User: The target is the cell division protein ZapA from Alcaligenaceae: MSVFTDVCWRHWPKMCNCPPSEDEVERMKSDVFLLDRELQRENRRAREFAIALAALALGIFQHRERMMAAHGEDGVPEDLHRLGQQAKQAAELLDEPRNKDRVSELLKRIES

The starting design is an 83-residue minibinder: MTEEDQKVVMAILAFAYRNGDYELGSIGLSIALVAESYEEFKRKVKKNLPKDYSYDKYPKESLEKNKEEFEALKKLLEEDDDE

This is the structural model for those sequences.
Amino acid sequence: MSVFTDVCWRHWPKMCNCPPSEDEVERMKSDVFLLDRELQRENRRAREFAIALAALALGIFQHRERMMAAHGEDGVPEDLHRLGQQAKQAAELLDEPRNKDRVSELLKRIES
Amino acid sequence: MTEEDQKVVMAILAFAYRNGDYELGSIGLSIALVAESYEEFKRKVKKNLPKDYSYDKYPKESLEKNKEEFEALKKLLEEDDDE
């Protein structure tokens, strides 16, 4: 088989509308399956990192809120004010309803 | 980022948070959201940290107890690129 197994050999090099062979169909199905698996793997990796960042961000925001409640706004370090605001924005950006239980569980682990 | 890179970044940021290092925490959290690799994270964090940043503010007991996290922080601040 030539390097052109994905093209119609009867009409090469011209474009055509010939239906794909059974072998081409099976190869296309295999390619779609492998790409879908890789996409799902990448999606899981991204989701796990987002959950970790969301848990950290939420913990930081809640810590700032606790410090403000205990000491007033003037009793909170300026760096914590900035970090807490950034953490709030990050938590909102990363807020996925599907991840809520896992974010909560991971946050408990971070704080322990 | 690779899974390994993600673990290192999270270890550093959690360690900073637990020890009240909100300067590194602020800068690192923002960069972690967008960095595509540990090397990008390290470069951008170092670019945005003050020249006089150091971990001297961390409690000595915490540095001794959390050696792996401390080593990761030291590597983050380490000069990679000397000439």
């Amino acid at each position: 088989m030539s390097v052109f197994t994905d093209v119609c050999w009867r009409h090469w090099p011209k474009m055509c509308n010939c239906p794909p062979s059974e072998d081409e169909v099976e190869r296309m199905k295999s390619d779609v399956f492998l790409l879908d698996r890789e996409l799902q793997r990448e999606n899981r990796r991204a989701r796990e990192f987002a959950i970790a960042l969301a848990a950290l961000a939420l913990g930081i925001f809640q810590h700032r809120e606790r410090m403000m409640a205990a000491h007033g706004e003037d009793g909170v370090p300026e760096d914590l004010h900035r970090l807490g605001q950034q953490a709030k924005q990050a938590a909102e950006l990363l807020d996925e309803p599907r991840n809520k239980d896992r974010v909560s569980e991971l946050l408990k682990r971070i704080e322990s | 980022m690779t899974e390994e890179d993600q673990k290192v970044v999270m270890a550093i940021l959690a360690f900073a948070y637990r020890n009240g290092d909100y300067e590194l925490g602020s800068i690192g959290l923002s960069i972690a959201l967008v960095a595509e690799s540990y090397e990008e994270f390290k470069r951008k964090v170092k670019k945005n940290l003050p020249k006089d940043y150091s971990y001297d503010k961390y409690p000595k007991e915490s540095l001794e107890k959390n050696k792996e996290e401390f080593e990761a922080l030291k590597k983050l601040l380490e000069e990679d690129d000397d000439e």

Where do they meet?

Model: Two binder helices lie on a largely hydrophobic, helical surface. The first uses Gln6, Met10, Leu13 and Tyr17 to cover the target from Phe49 to His63. In the second, Tyr22 hydrogen-bonds to target His63, while Ser26, Leu29 and Leu33 follow the target from Leu83 to Leu94. All structures and binding changes here are computed predictions, not experimental observations.

User: What does L33F/E36K do?

Model: The mutant is a poorer predicted binder than the start. Leu33 rests on target Ala90 and Leu94, while Glu36 has no lasting contact. No reliable pose emerges, so neither the bulkier ring nor the reversed charge can be singled out.

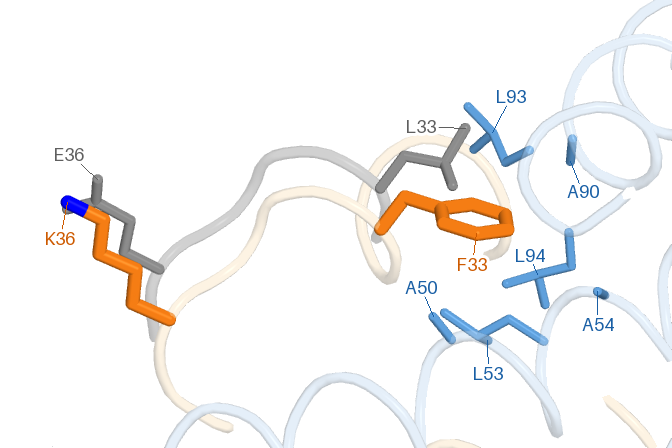
L33F/E36K near target Ala90 and Leu94, with old side chains gray, new ones orange and target residues blue. Throughout, dashed lines are the polar contacts of just the one model drawn; the description keeps to bonds found in a majority of the models.

User: And S37T?

Model: It is computed to be about neutral. Neither serine nor threonine in this loop keeps a contact with the target, so the design stays unchanged.

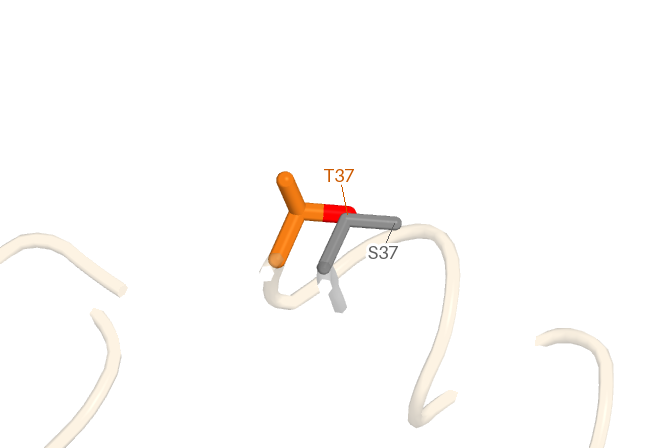
S37T, with no target residue close enough to draw.

User: What about S26M?

Model: This change is computed to be unfavorable. Ser26 touches target Leu83 and hydrogen-bonds to Gln86. Methionine removes the hydroxyl and may crowd the site, though its placement is uncertain.

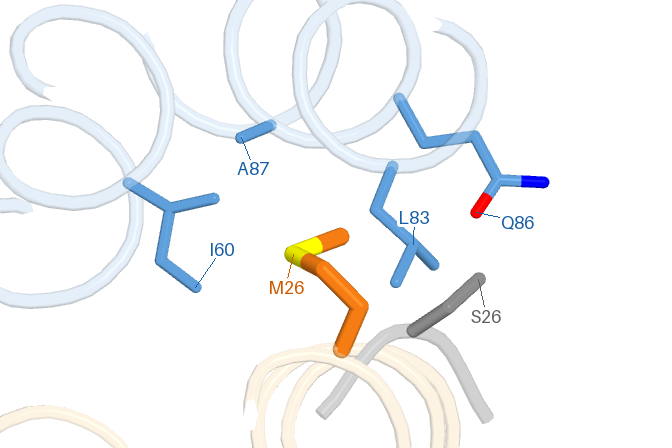
S26M beside target Leu83, Gln86 and Ala87.

User: How does M10F/Y22H fare?

Model: It is a poorer predicted binder. Met10 fits against target Phe49, Ala52, Leu53 and Leu56, while Tyr22 links His63 with Asp79, Leu80 and Leu83. Disturbing either patch could be costly, and there is no dependable structure to distinguish them.

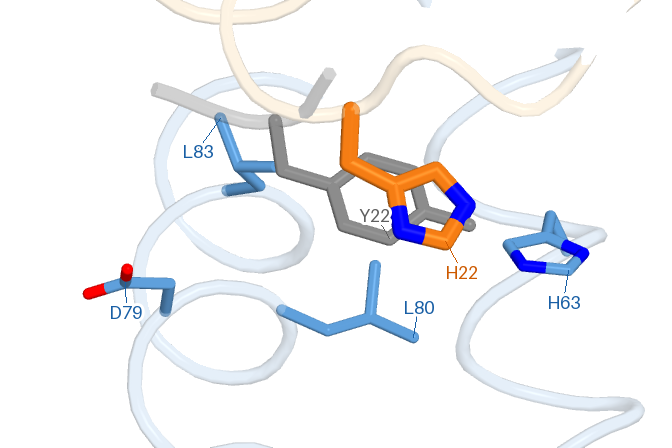
Y22H among target His63, Asp79, Leu80 and Leu83.

User: What happens with Y17F/G25P?

Model: This mutant is a better predicted binder and becomes the best design so far. Phe17 stays against target Gly59, Ile60 and His63, giving up tyrosine's contact with Leu56 and its hydrogen bond to the Gly59 backbone. Pro25 sits against target Leu83, which glycine only grazes.

Elsewhere, binder Leu29 gains target Ala90, binder Ala32 gains target Leu53, and Ser26 bonds to target Gln86 through its backbone instead. Added nonpolar contact may help, but the two changes share the credit.

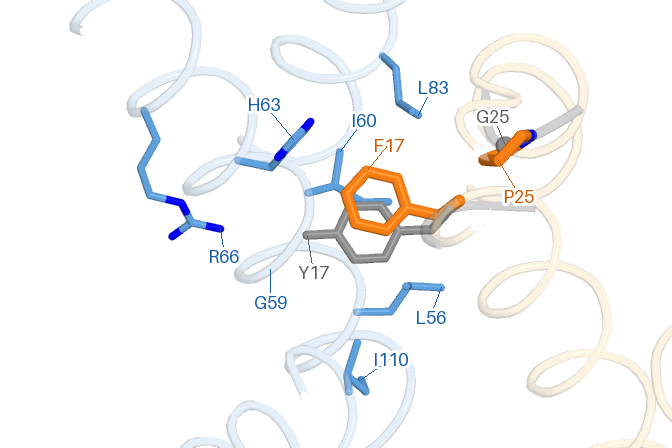
Y17F/G25P near target Gly59, Ile60, His63 and Leu83.

User: From there, what about F17Y/L33M?

Model: The pair is computed to be unfavorable. Tyr17 hydrogen-bonds to target Glu111 and the Gly59 backbone and reaches Leu56 and Ile110, but leaves His63. Met33 trades target Leu94 for Leu93. The extra hydrogen bonds bring no net benefit.

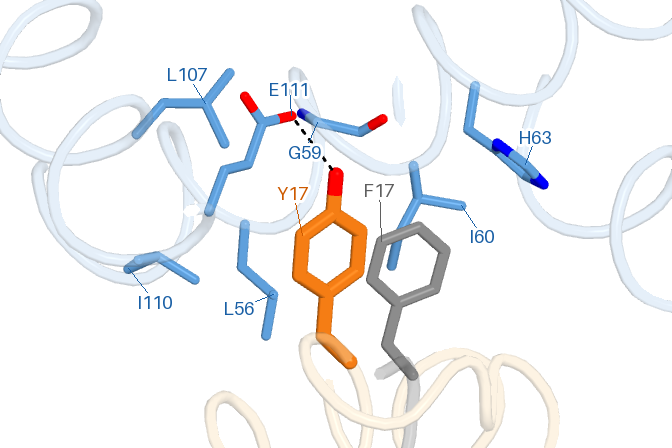
F17Y with target Gly59, His63, Ile110 and Glu111.

User: And M1E?

Model: The result is a poorer predicted binder. Met1 leans on target Phe49, whereas glutamate finds no stable partner. Ser26 regains a hydrogen bond to target Gln86, but this apparently cannot offset the lost nonpolar cover.

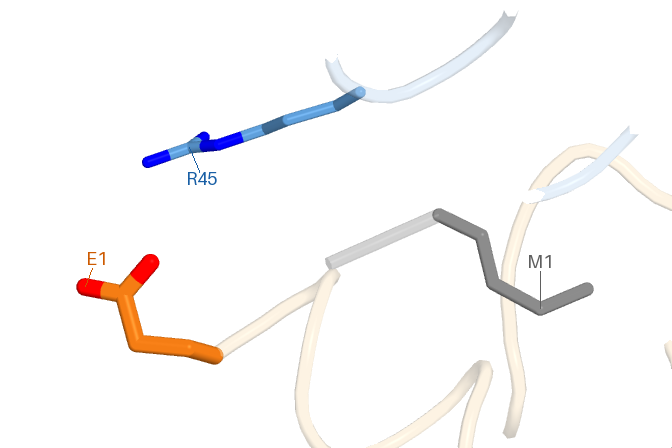
M1E near target Arg45, with the old binder laid onto the new pose.

User: What does Q6N/S26P give?

Model: It gives a much poorer predicted binder, with no trustworthy pose. In the best design so far, Gln6 hydrogen-bonds to the backbone of target Arg45 and lies against Phe49. Asparagine may be too short for this, while proline could distort the helix where Ser26 meets target Gln86.

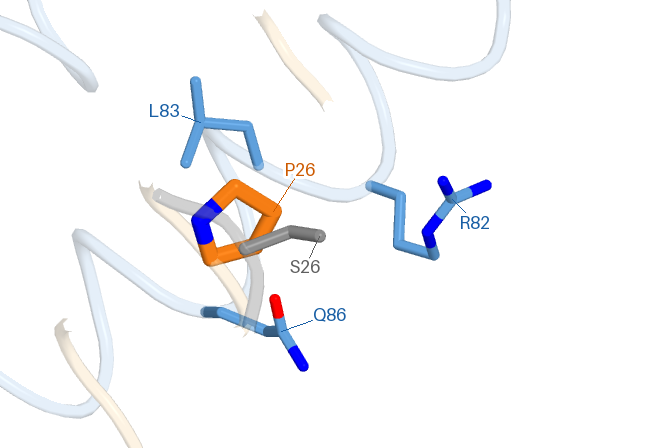
S26P beside target Arg82, Leu83 and Gln86.

User: What about Q6L alone?

Model: That is computed to be strongly unfavorable. Leucine could in principle touch target Phe49, but it has no amide to bond with the Arg45 backbone. That explanation is an inference, since the complex is not reliably modelled.

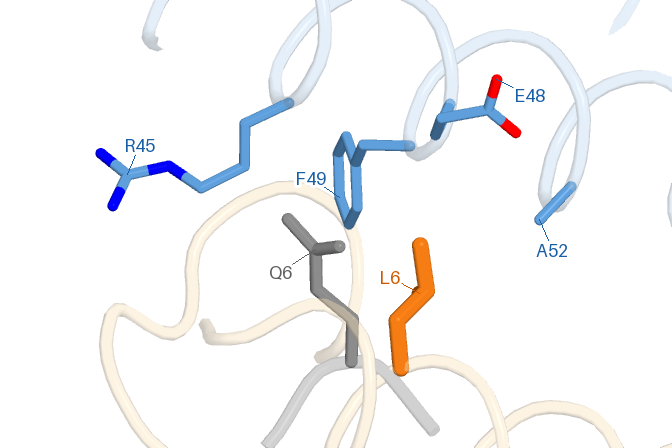
Q6L near target Arg45, Glu48, Phe49 and Ala52.

User: And L33M by itself?

Model: Predicted binding is essentially unchanged, so Leu33 stays. Methionine keeps target Leu94 and adds Ala90 and Leu93 without apparent benefit. This points to Tyr17 as the likelier liability in F17Y/L33M, perhaps because its hydroxyl shifts the ring's fit.

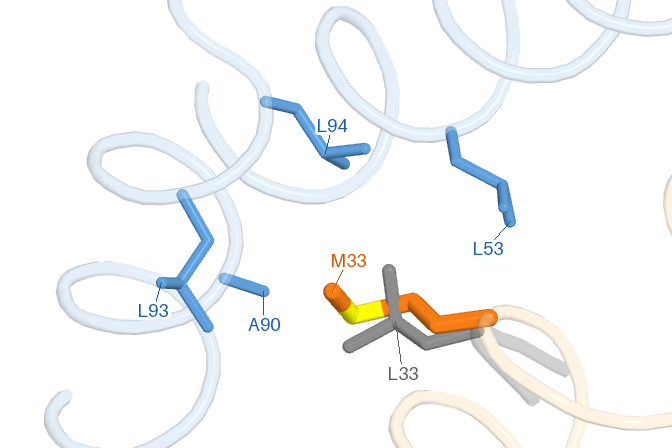
L33M among target Ala90, Leu93 and Leu94.

User: How does Q6V do?

Model: It is a far poorer predicted binder and cannot be placed with confidence. Like leucine, valine lacks glutamine's means of bonding to the target Arg45 backbone, and its branched shape is also less suited to a helix.

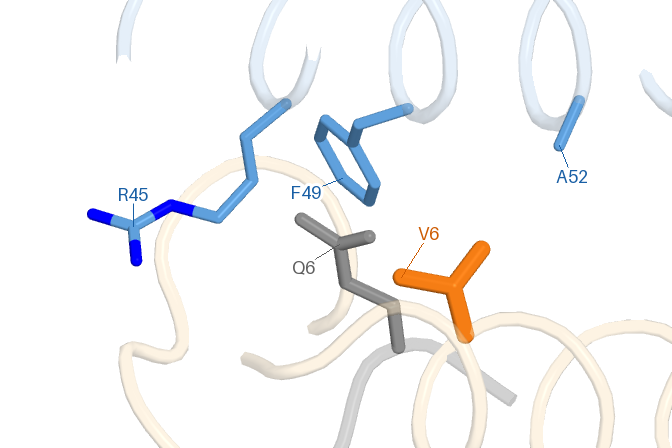
Q6V near target Arg45, Phe49 and Ala52.

User: What about P25L?

Model: This change is computed to be strongly favorable, making a new best design so far. Proline touches only target Leu83, whereas leucine also reaches Leu56 and Ile60. It probably fills a hydrophobic hollow between target helices, and it restores a backbone NH to the binder helix.

Binder Phe17 gains target Leu56, Ile110 and Glu111. In exchange, binder Met10 lets go of target Leu53 and Leu56, and binder Ser26 of target Leu83.

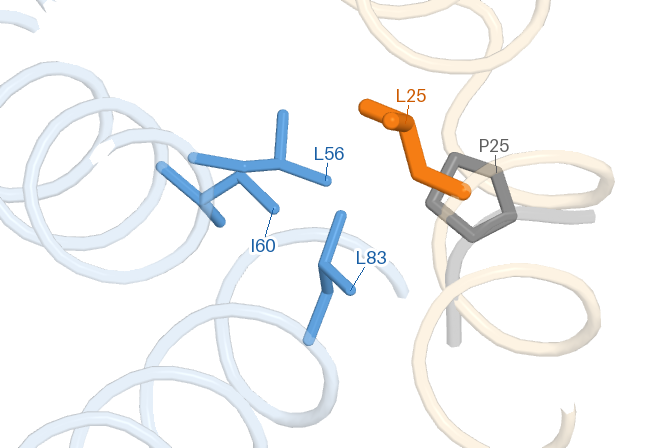
P25L with target Leu56, Ile60 and Leu83.

User: With Leu25 in place, what does G20E/L33M do?

Model: It is computed to be roughly neutral and is not carried forward. Gly20 has no persistent contact, and glutamate there only brushes target His63. Met33 swaps target Leu94 for Ala90.

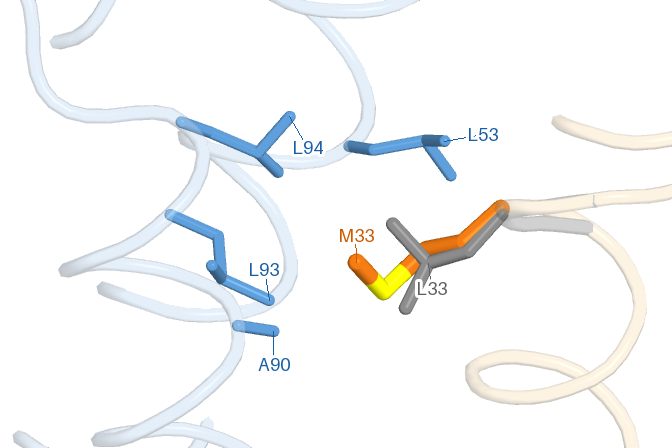
L33M near target Leu53, Ala90, Leu93 and Leu94.

User: And Q6K/F17T?

Model: This mutant is a much poorer predicted binder, with no clear pose. Lysine replaces the amide at target Arg45 with a like charge. Threonine is probably too small to span target Leu56, Gly59, Ile60, Ile110 and Glu111 as Phe17 does. Either change could be responsible.

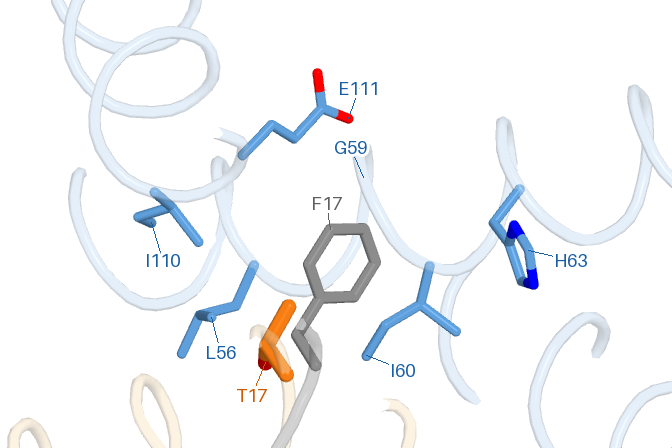
F17T among target Leu56, Gly59, Ile60 and Ile110.

User: What happens with Y22F?

Model: The change is computed to be highly unfavorable. The ring still touches target His63, Asp79, Leu80 and Leu83, but the hydrogen bond to His63 disappears. Binder Glu3 also loses target Arg45, and binder Arg18 loses target Ser112. Since only a hydroxyl is removed, that bond seems to help position the binder.

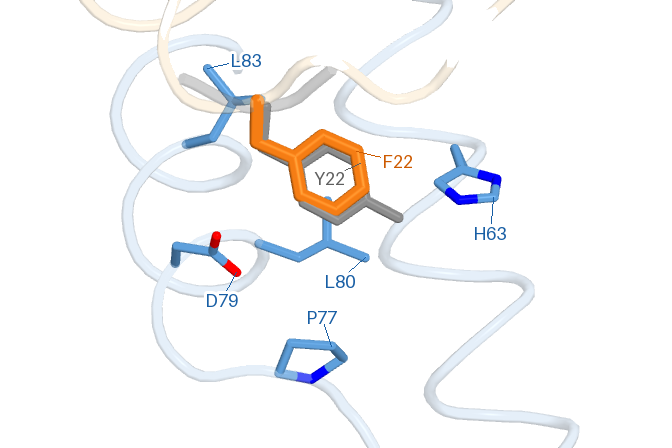
Y22F with target His63, Asp79, Leu80 and Leu83.

User: What about L33M alone on the Leu25 design?

Model: It makes little predicted difference, and leucine is kept. Met33 touches target Ala90 in place of Leu94, and binder Met10 recovers target Leu53. This edge of the site seems to accept either side chain.

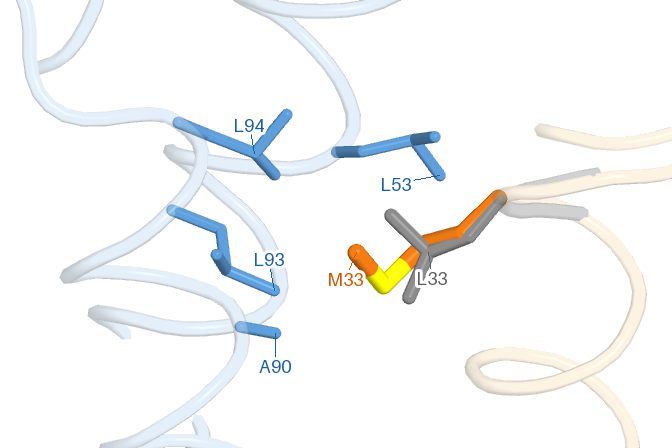
L33M beside target Ala90, Leu93 and Leu94.

User: And Y22M?

Model: It is a poorer predicted binder. Methionine keeps target Asp79, Leu80 and Leu83 but loses His63 entirely, again suggesting that the hydrogen bond matters. Binder Leu29 gains target Ala90, while binder Glu3 loses target Arg45 and binder Arg18 loses target Ser112 and its bond to the Arg109 backbone. The contacts do not explain why this costs less than phenylalanine.

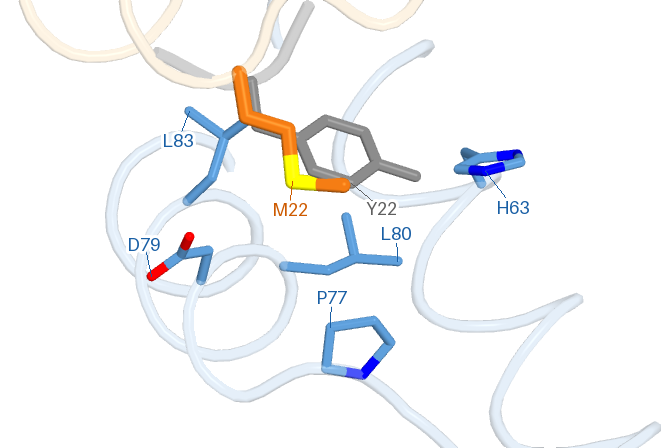
Y22M near target His63, Asp79, Leu80 and Leu83.

User: How does Q6S/A32R fare?

Model: The pair is computed to be very unfavorable, and no convincing pose results. Serine is probably too short to reach the target Arg45 backbone as Gln6 does. Arginine puts bulk and charge where Ala32 meets target Leu53. Their effects cannot be separated.

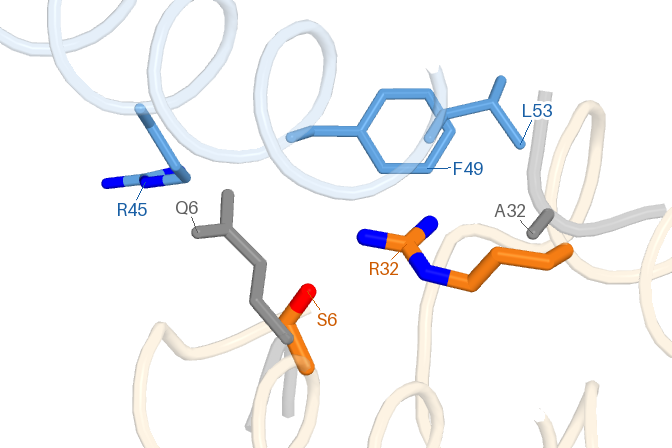
Q6S/A32R near target Arg45, Phe49 and Leu53.

User: Which design is best overall?

Model: The one carrying Y17F/G25L, reached through Y17F/G25P and then P25L. It is a far better predicted binder than the start, with a confidently modelled interface.

Its sequence is: MTEEDQKVVMAILAFAFRNGDYELLSIGLSIALVAESYEEFKRKVKKNLPKDYSYDKYPKESLEKNKEEFEALKKLLEEDDDE

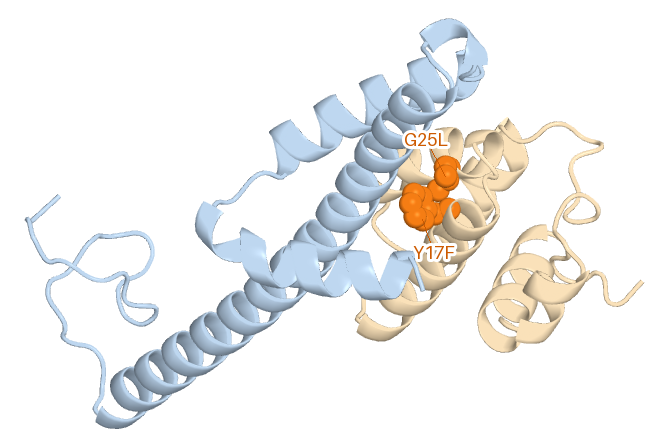
The whole final complex, with the target pale blue, the binder pale orange and side chains that differ from the start as orange spheres.

User: So what does this target want from a binder?

Model: The predictions favor a hydrophobic center held by well-placed hydrogen bonds. Binder Leu25 fills the space among target Leu56, Ile60 and Leu83, and Phe17 lies beside it, reaching Gly59 and Ile110. Binder Met1 and Met10 cover target Phe49, while Leu13, Leu29 and Ala32 extend the nonpolar surface.

The favored polar anchors are Gln6, whose amide reaches the target Arg45 backbone, and Tyr22, whose hydroxyl meets target His63. Small, polar Ser26 suits target Gln86. Binder position 33 accepts leucine or methionine, and position 37 serine or threonine.

The predictions argue against replacing either anchor, putting glutamate at position 1 or methionine at 26, and probably against tyrosine at 17. An added contact or hydrogen bond does not by itself make a better predicted binder.